The starting design is a 116-residue nanobody modelled against a cyclophilin TM1367-like domain-containing protein.

Target sequence: MRIKLIFDEKEEVLAELFDTGCAKAIYDILPIEANLNTWGDEFYFSIPLEYPLDETATLKVKAGDIGYWPPGKAMAIFFGPTPASVDENPVPASEVNIIGRLLEDPAKLKKFKKFKKIKIVSL

Starting nanobody: QLQLVESGGGLVQAGGSLRLSCTASGSTYDMGWFRQGPGKEREFVAYIFGGSGGIYYADSVKGRFTISRDNAKNTLYLQMNSLKSEDTAVYYCAARSSILDSRAVWGKGTRVTVSS

This is the structural model for those sequences.
Amino acid sequence: MRIKLIFDEKEEVLAELFDTGCAKAIYDILPIEANLNTWGDEFYFSIPLEYPLDETATLKVKAGDIGYWPPGKAMAIFFGPTPASVDENPVPASEVNIIGRLLEDPAKLKKFKKFKKIKIVSL
Amino acid sequence: QLQLVESGGGLVQAGGSLRLSCTASGSTYDMGWFRQGPGKEREFVAYIFGGSGGIYYADSVKGRFTISRDNAKNTLYLQMNSLKSEDTAVYYCAARSSILDSRAVWGKGTRVTVSS
């Protein structure tokens, strides 16, 4: 399921949501508008969805992964090391459901860390 | 260079309480607590995210633990109530001095042992 990430109505990044229960539930509530937060090279933001950890739950994420983090009811977008990292790979604070991936180079997001808003739309 | 020193760990009976402290050598942007139990991976406990990020708790500690910070003292606290044997772990403080830092600085940890 193709989506578009729009930062401060200025920059657009293509992504996809997988065919999992959590990912479908997120797709069904698009469009989403939220205040963008950073945690190292991770964007996260609360969405209007409560969903438990599922079969995709993991601490092992890669740059370009998109997760859902139940403690914050949040989508998370990983694009480099986080405060919990020991190397250049991202480490989430706790397990996330893997719900999708970026279709563009994750390093592109490093220059978006000062943006304040994100909008997510279906394509 | 930011340094973090945890204190307040010890031995406590199940159902009891402890208060952990983490003193930072300077100002911090965000701070939190992680723990590592015997034979387990380090896990998230509670975190105060910077800016409008908010305060979050692991499900296993919700309603029992309270995170707070005193910016005047550069100190993070974890009030732990209704302790269980499963809470036995080394508790680590983590913090960043700036939003621009990708990685946290970690303390050496303080040990909490909950006996039945």

All structures and changes in binding here come from computation, not from experiment. Residues are numbered sequentially along each chain, not by an antibody scheme.

The binder sets an aromatic face against the target. In and around CDR2, Tyr47 hydrogen-bonds to target Trp39, Phe49 lies against target Trp39, Tyr44 and Trp69, and Tyr56 covers target Trp69, Pro71 and Gly72. Framework Phe44 also reaches that Trp69. CDR3 follows the target loop from Pro81 to Glu88, using binder Arg96, Ser102, Arg103 and Ala104. Each mutant is compared with the parent sequence, the best design at that point.

## Mutant 1: positions 47, 52, 100 and 102

Provided Tyr47→Phe/Ser52→Lys/Leu100→Tyr/Ser102→Asn is present, the binder's hold is predicted to loosen. Phe47 lacks the hydroxyl for bonding to target Trp39, and Asn102 puts a larger polar group where serine rests on target Pro81. The mutant cannot be placed reliably, so no single edit takes the blame, and none is kept.

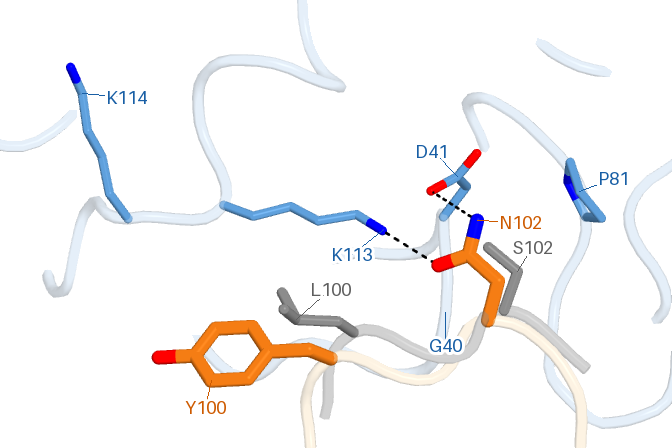
Ser102→Asn and Leu100→Tyr near target Asp41, Pro81 and Lys113, with old side chains gray, new ones orange and target residues blue. The close-ups each come from a single predicted structure, whose polar contacts are dashed; the discussion ignores those that don't recur across predictions.

## Mutant 2: position 53

With Gly53→Leu, computed affinity stays about where it is. This CDR2 glycine only grazes target Asn37 and Tyr44, whereas leucine settles against target Tyr44 and Trp69. Other contacts come and go: binder Phe44 leaves that same Trp69, and Tyr47 loses its hydrogen bond. Gains and losses may simply cancel, and the parent sequence stands.

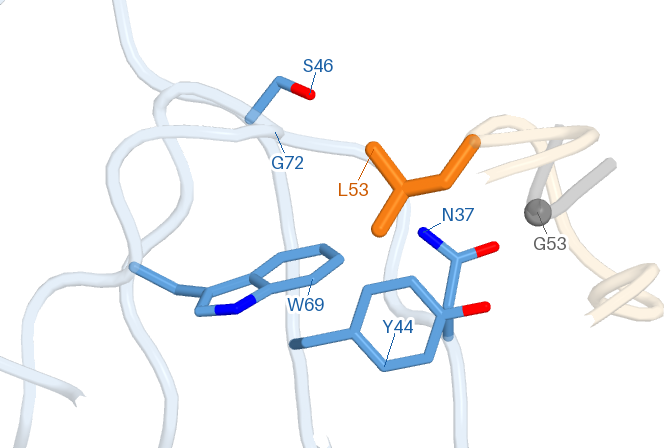
Gly53→Leu beside target Asn37, Tyr44 and Trp69.

## Mutant 3: positions 49, 96, 102 and 103

Assessed with Phe49→Gly/Arg96→Gly/Ser102→Met/Arg103→Lys, the binder is predicted to fall far short of the parent sequence. No dependable pose emerges. The edits remove the ring lying among the target's aromatics and the side chain on target Pro83, and shorten the partner of target Glu88. Any of these could matter.

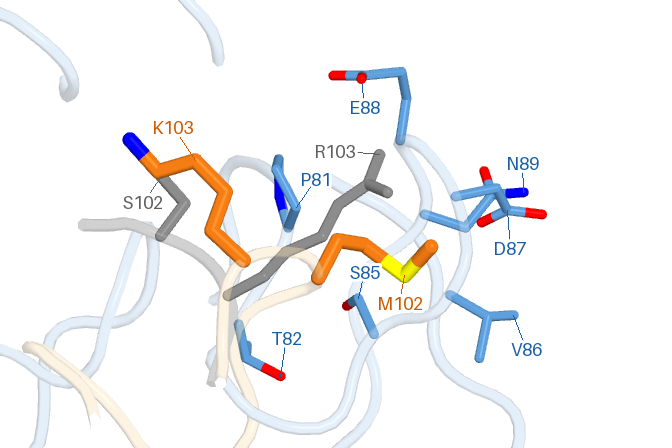
Arg103→Lys and Ser102→Met, laid onto the parent's pose, near target Pro81, Asp87 and Glu88.

## Mutant 4: position 30

If Asp30→Trp is engineered in, the target is expected to find the binder a much looser partner. Asp30, in CDR1, only brushes target Trp39, yet this edit alone leaves the pose uncertain. An indole may be too bulky here, or the aspartate may support the binder's own loops; the contacts do not say.

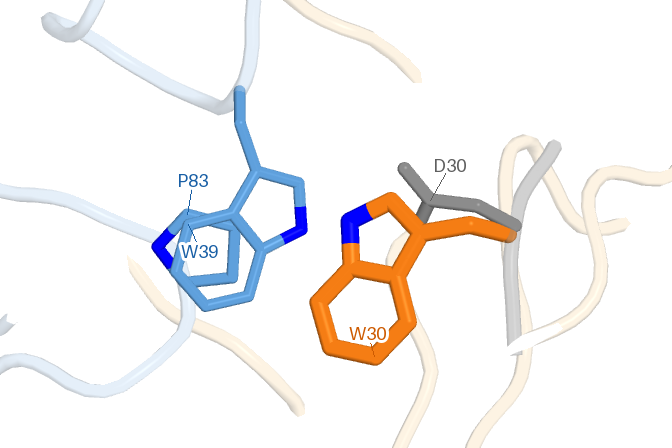
Asp30→Trp, laid onto the parent's pose, beside target Trp39 and Pro83.

## Mutant 5: positions 56 and 103

Tyr56→Lys/Arg103→Asp is predicted to impair binding severely, and the complex is poorly defined. Lysine replaces the flat ring on target Trp69 and Pro71, while aspartate reverses the charge that pairs with target Glu88. Both lost packing and repulsion are plausible causes.

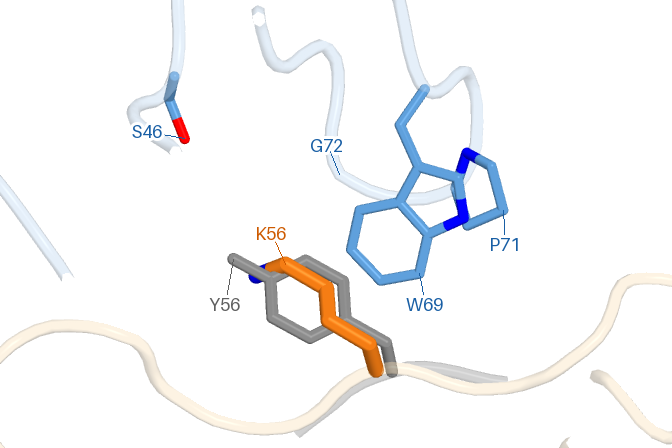
Tyr56→Lys with target Trp69, Pro71 and Gly72.

## Mutant 6: positions 49, 96, 99 and 104

After Phe49→Tyr/Arg96→Glu/Ile99→Tyr/Ala104→Gly, modelled binding is far worse than that of the parent sequence. A hydroxyl at 49 might crowd the target's aromatic patch, and glycine at 104 might slacken the backbone that bonds to target Pro83. Without a trustworthy pose, these remain guesses.

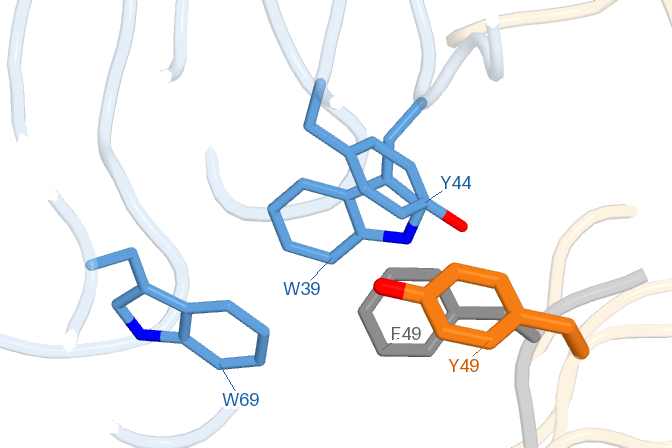
Phe49→Tyr, laid onto the parent's pose, among target Trp39, Tyr44 and Trp69.

## Mutant 7: positions 49 and 96

Provided Phe49→Leu/Arg96→Trp is present, the predicted hold loosens sharply. Leucine is hydrophobic but offers the target's aromatics no ring, and tryptophan is broader and stiffer than the arginine on target Pro83. The binder finds no convincing placement, and the two effects cannot be separated.

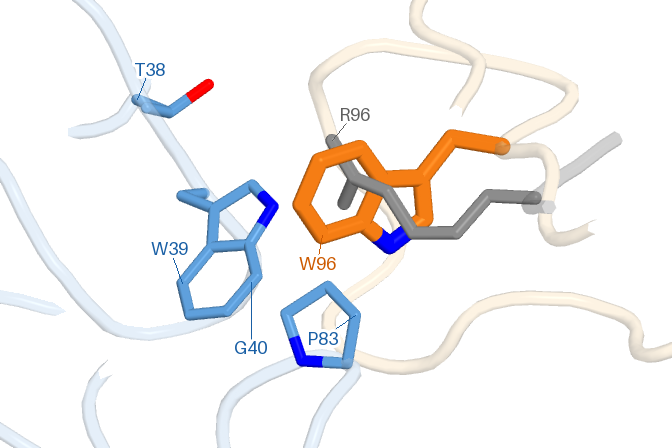
Arg96→Trp near target Trp39, Gly40 and Pro83.

## Mutant 8: positions 100 and 102

With Leu100→Tyr/Ser102→Thr, affinity is expected to stay put. Threonine keeps serine's contact with target Pro81, while Tyr100 finds no stable partner where leucine skims target Lys113. Binder Arg103 loses its hydrogen bond to the backbone of target Val86 at no evident net cost. The starting design remains the parent sequence.

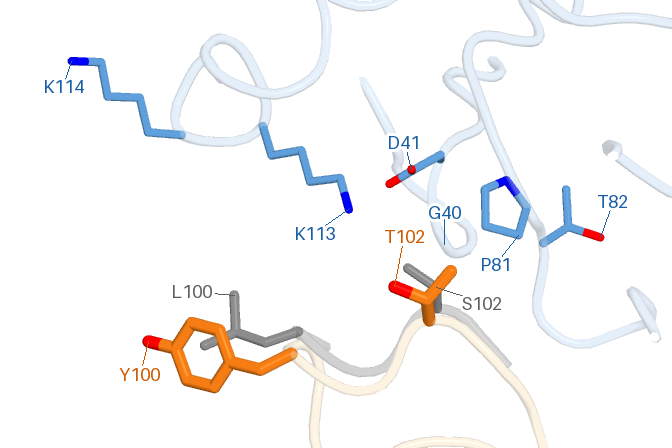
Ser102→Thr and Leu100→Tyr near target Asp41, Pro81 and Lys113.

## Mutant 9: positions 52 and 101

Assessed with Ser52→Asp/Asp101→Ser, the binder is predicted to outperform the parent sequence, and both edits are carried forward. Asp52 only grazes target Asn37 and Tyr44, and position 101 remains at the fringe of target Gly40, so the benefit may be indirect. Binder Phe34 now meets target Ala84, Arg96 reaches target Trp39, and Ser102 hydrogen-bonds to target Lys113, while Phe44 and Tyr47 give up contacts. Much of that shift also occurs in mutant 2 without a gain, so it is an incomplete explanation.

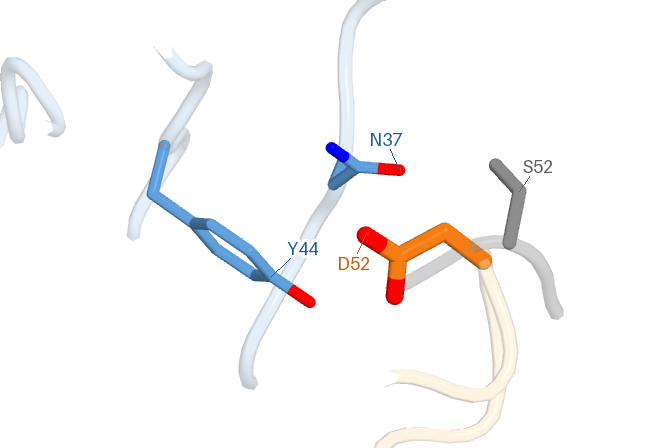
Ser52→Asp beside target Asn37 and Tyr44.

## Mutant 10: position 104

If Ala104→Val is introduced, the binder is modelled as a looser partner. Both residues touch target Pro83, but only alanine makes the main-chain hydrogen bond to it. The branched valine probably displaces CDR3, since Arg96 also comes off that proline and Arg103 off target Asp87. Alanine stays.

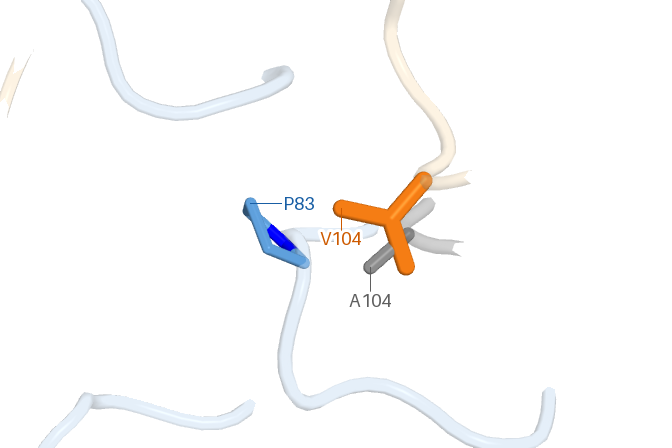
Ala104→Val against target Pro83.

## Mutant 11: position 47

Tyr47→Arg is predicted to impair binding greatly, leaving no reliable pose. In this parent sequence Tyr47 lies against target Trp39 without a hydrogen bond. The likely problem is therefore the exchange of a ring for a flexible, charged chain in a largely nonpolar contact.

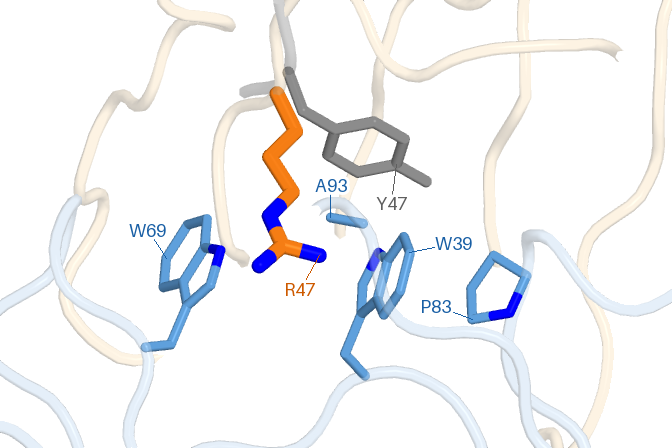
Tyr47→Arg among target Trp39, Trp69, Pro83 and Ala93.

## Mutant 12: position 51

After Gly51→Pro, computed binding is worse than that of the parent sequence. Only a glancing contact with target Asn37 disappears, which hardly explains the result. Proline may forbid a backbone conformation that this glycine-rich CDR2 turn needs.

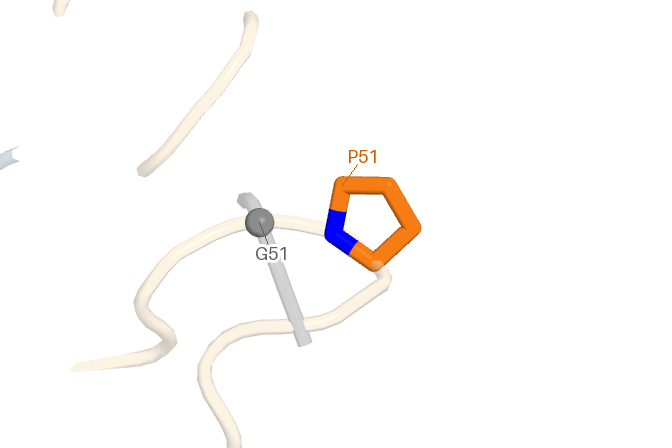
Gly51→Pro, with the old binder laid onto the new pose and no target residue near enough to draw.

## Mutant 13: position 102

Provided Ser102→Ile is present, the binder's hold is predicted to tighten, and the edit enters the parent sequence. Serine's hydrogen bonds to target Asp41 and Lys113 go, but isoleucine covers target Gly40 as well as Pro81. The starting contacts of binder Phe44 and Tyr47 return, while those gained by Phe34 and Arg96 lapse. Added nonpolar burial may outweigh hydrogen bonds that must compete with water.

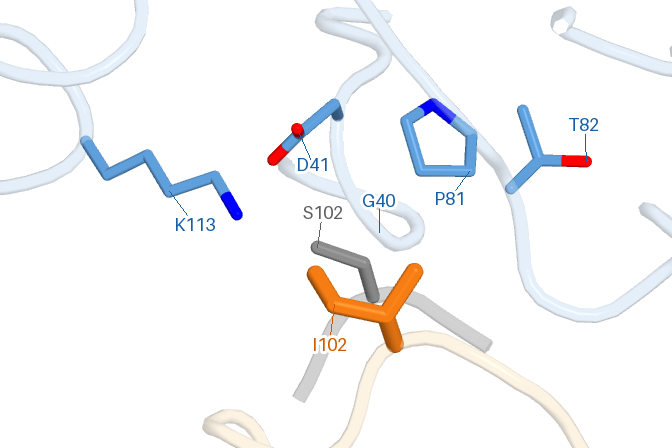
Ser102→Ile near target Gly40, Asp41, Pro81 and Lys113.

## Mutant 14: positions 96, 99, 101 and 102

With Arg96→Glu/Ile99→Phe/Ser101→Asp/Ile102→Ser, affinity is expected to increase. All four edits are kept, those at 101 and 102 restoring the starting residues. Glu96 stays on target Pro83 and adds a hydrogen bond to the backbone of target Gly40, whose amide NH would suit a carboxylate. Where Ile99 scarcely reaches target Thr38, Phe99 bonds to it through its main chain and lies against target Lys113 and Lys114, whose long aliphatic stems can support a ring.

The backbone of Asp101 bonds to target Lys113, and Ser102 trades isoleucine's packing for a hydrogen bond to target Asp41. Binder Phe44 and Tyr47 again lose the contacts they had recovered, though Tyr47 gains target Pro83. CDR3 seems to reseat as a unit, and no one edit can be credited. Glu96 also appears in mutant 6, so its company evidently matters.

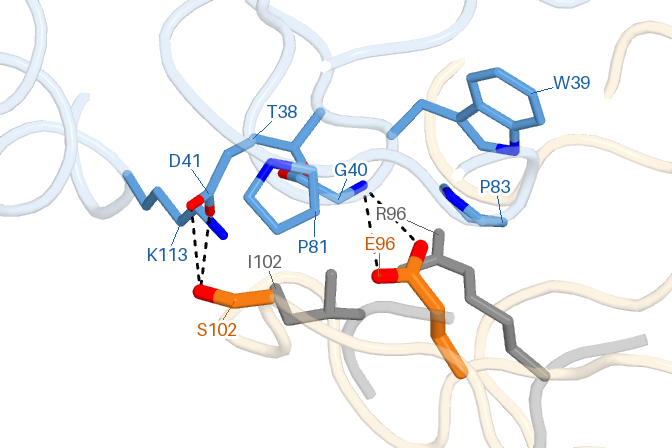
Ile102→Ser and Arg96→Glu near target Gly40, Asp41, Pro81 and Pro83.

## Mutant 15: positions 29, 51, 56 and 100

Tyr29→Phe/Gly51→Glu/Tyr56→Val/Leu100→Phe is predicted to weaken binding drastically, with no settled pose. Valine is probably too short to replace the ring on target Trp69, Pro71 and Gly72, and glutamate may strain the CDR2 turn. Both ideas agree with earlier mutants, but neither is isolated here.

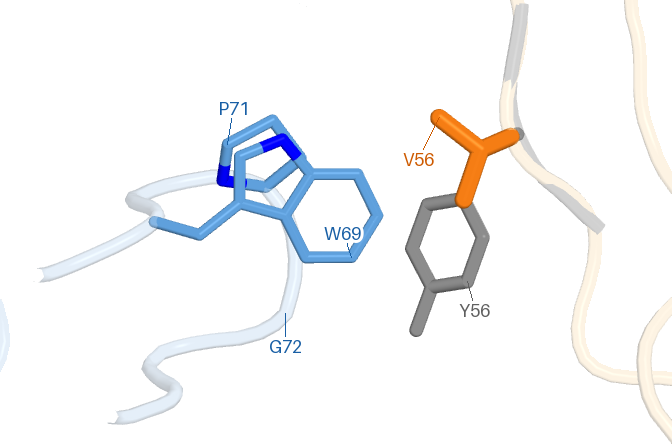
Tyr56→Val, laid onto the parent's pose, by target Trp69, Pro71 and Gly72.

## Mutant 16: positions 50, 52, 96 and 100

After Gly50→Ser/Asp52→Pro/Glu96→Gln/Leu100→Tyr, modelled binding is far worse than that of the parent sequence. The binder still docks, but sheds hydrogen bonds: Asp52 to target Tyr44, Glu96 to target Gly40, and the main chains of Phe99 and Leu100 to target Thr38 and Lys113, respectively. New packing, including Pro52 against target Asn37, apparently cannot compensate.

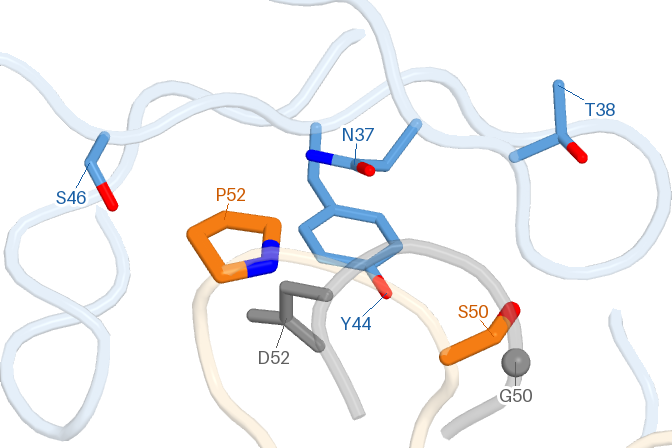
Asp52→Pro and Gly50→Ser near target Asn37, Thr38 and Tyr44.

## What the predictions favor

The best design is mutant 14, predicted to bind far better than the start, from which it differs by Ser52→Asp/Arg96→Glu/Ile99→Phe.

Final sequence: QLQLVESGGGLVQAGGSLRLSCTASGSTYDMGWFRQGPGKEREFVAYIFGGDGGIYYADSVKGRFTISRDNAKNTLYLQMNSLKSEDTAVYYCAAESSFLDSRAVWGKGTRVTVSS

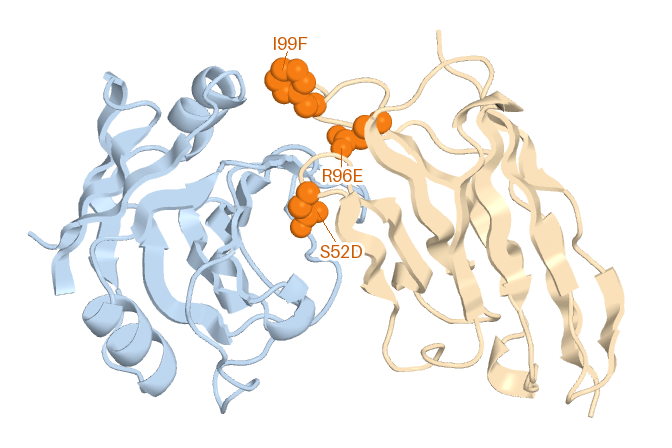
The final complex, with the target pale blue, the binder pale orange and side chains that differ from the start as orange spheres.

The predictions favor keeping binder Tyr47, Phe49 and Tyr56 as an aromatic face against target Trp39, Tyr44 and Trp69. Every mutant that alters one fares worse, although only position 47 is tested alone. Beside them, the preferred CDR2 has a flexible Gly51 and an Asp52 able to hydrogen-bond to target Tyr44.

In CDR3, they favor Glu96 at the backbone of target Gly40 together with Phe99 against target Lys113 and Lys114, with the main chain of 99 to 101 close enough to hydrogen-bond. Arg103 supplies the positive charge for target Glu88, and a small Ala104 fits against target Pro83. Position 102 is more permissive, taking serine, threonine or isoleucine depending on context. The edits to avoid are tryptophan at 30, arginine at 47, proline at 51 and valine at 104, along with combinations that strip the aromatic face or trade the loops' hydrogen bonds wholesale for packing.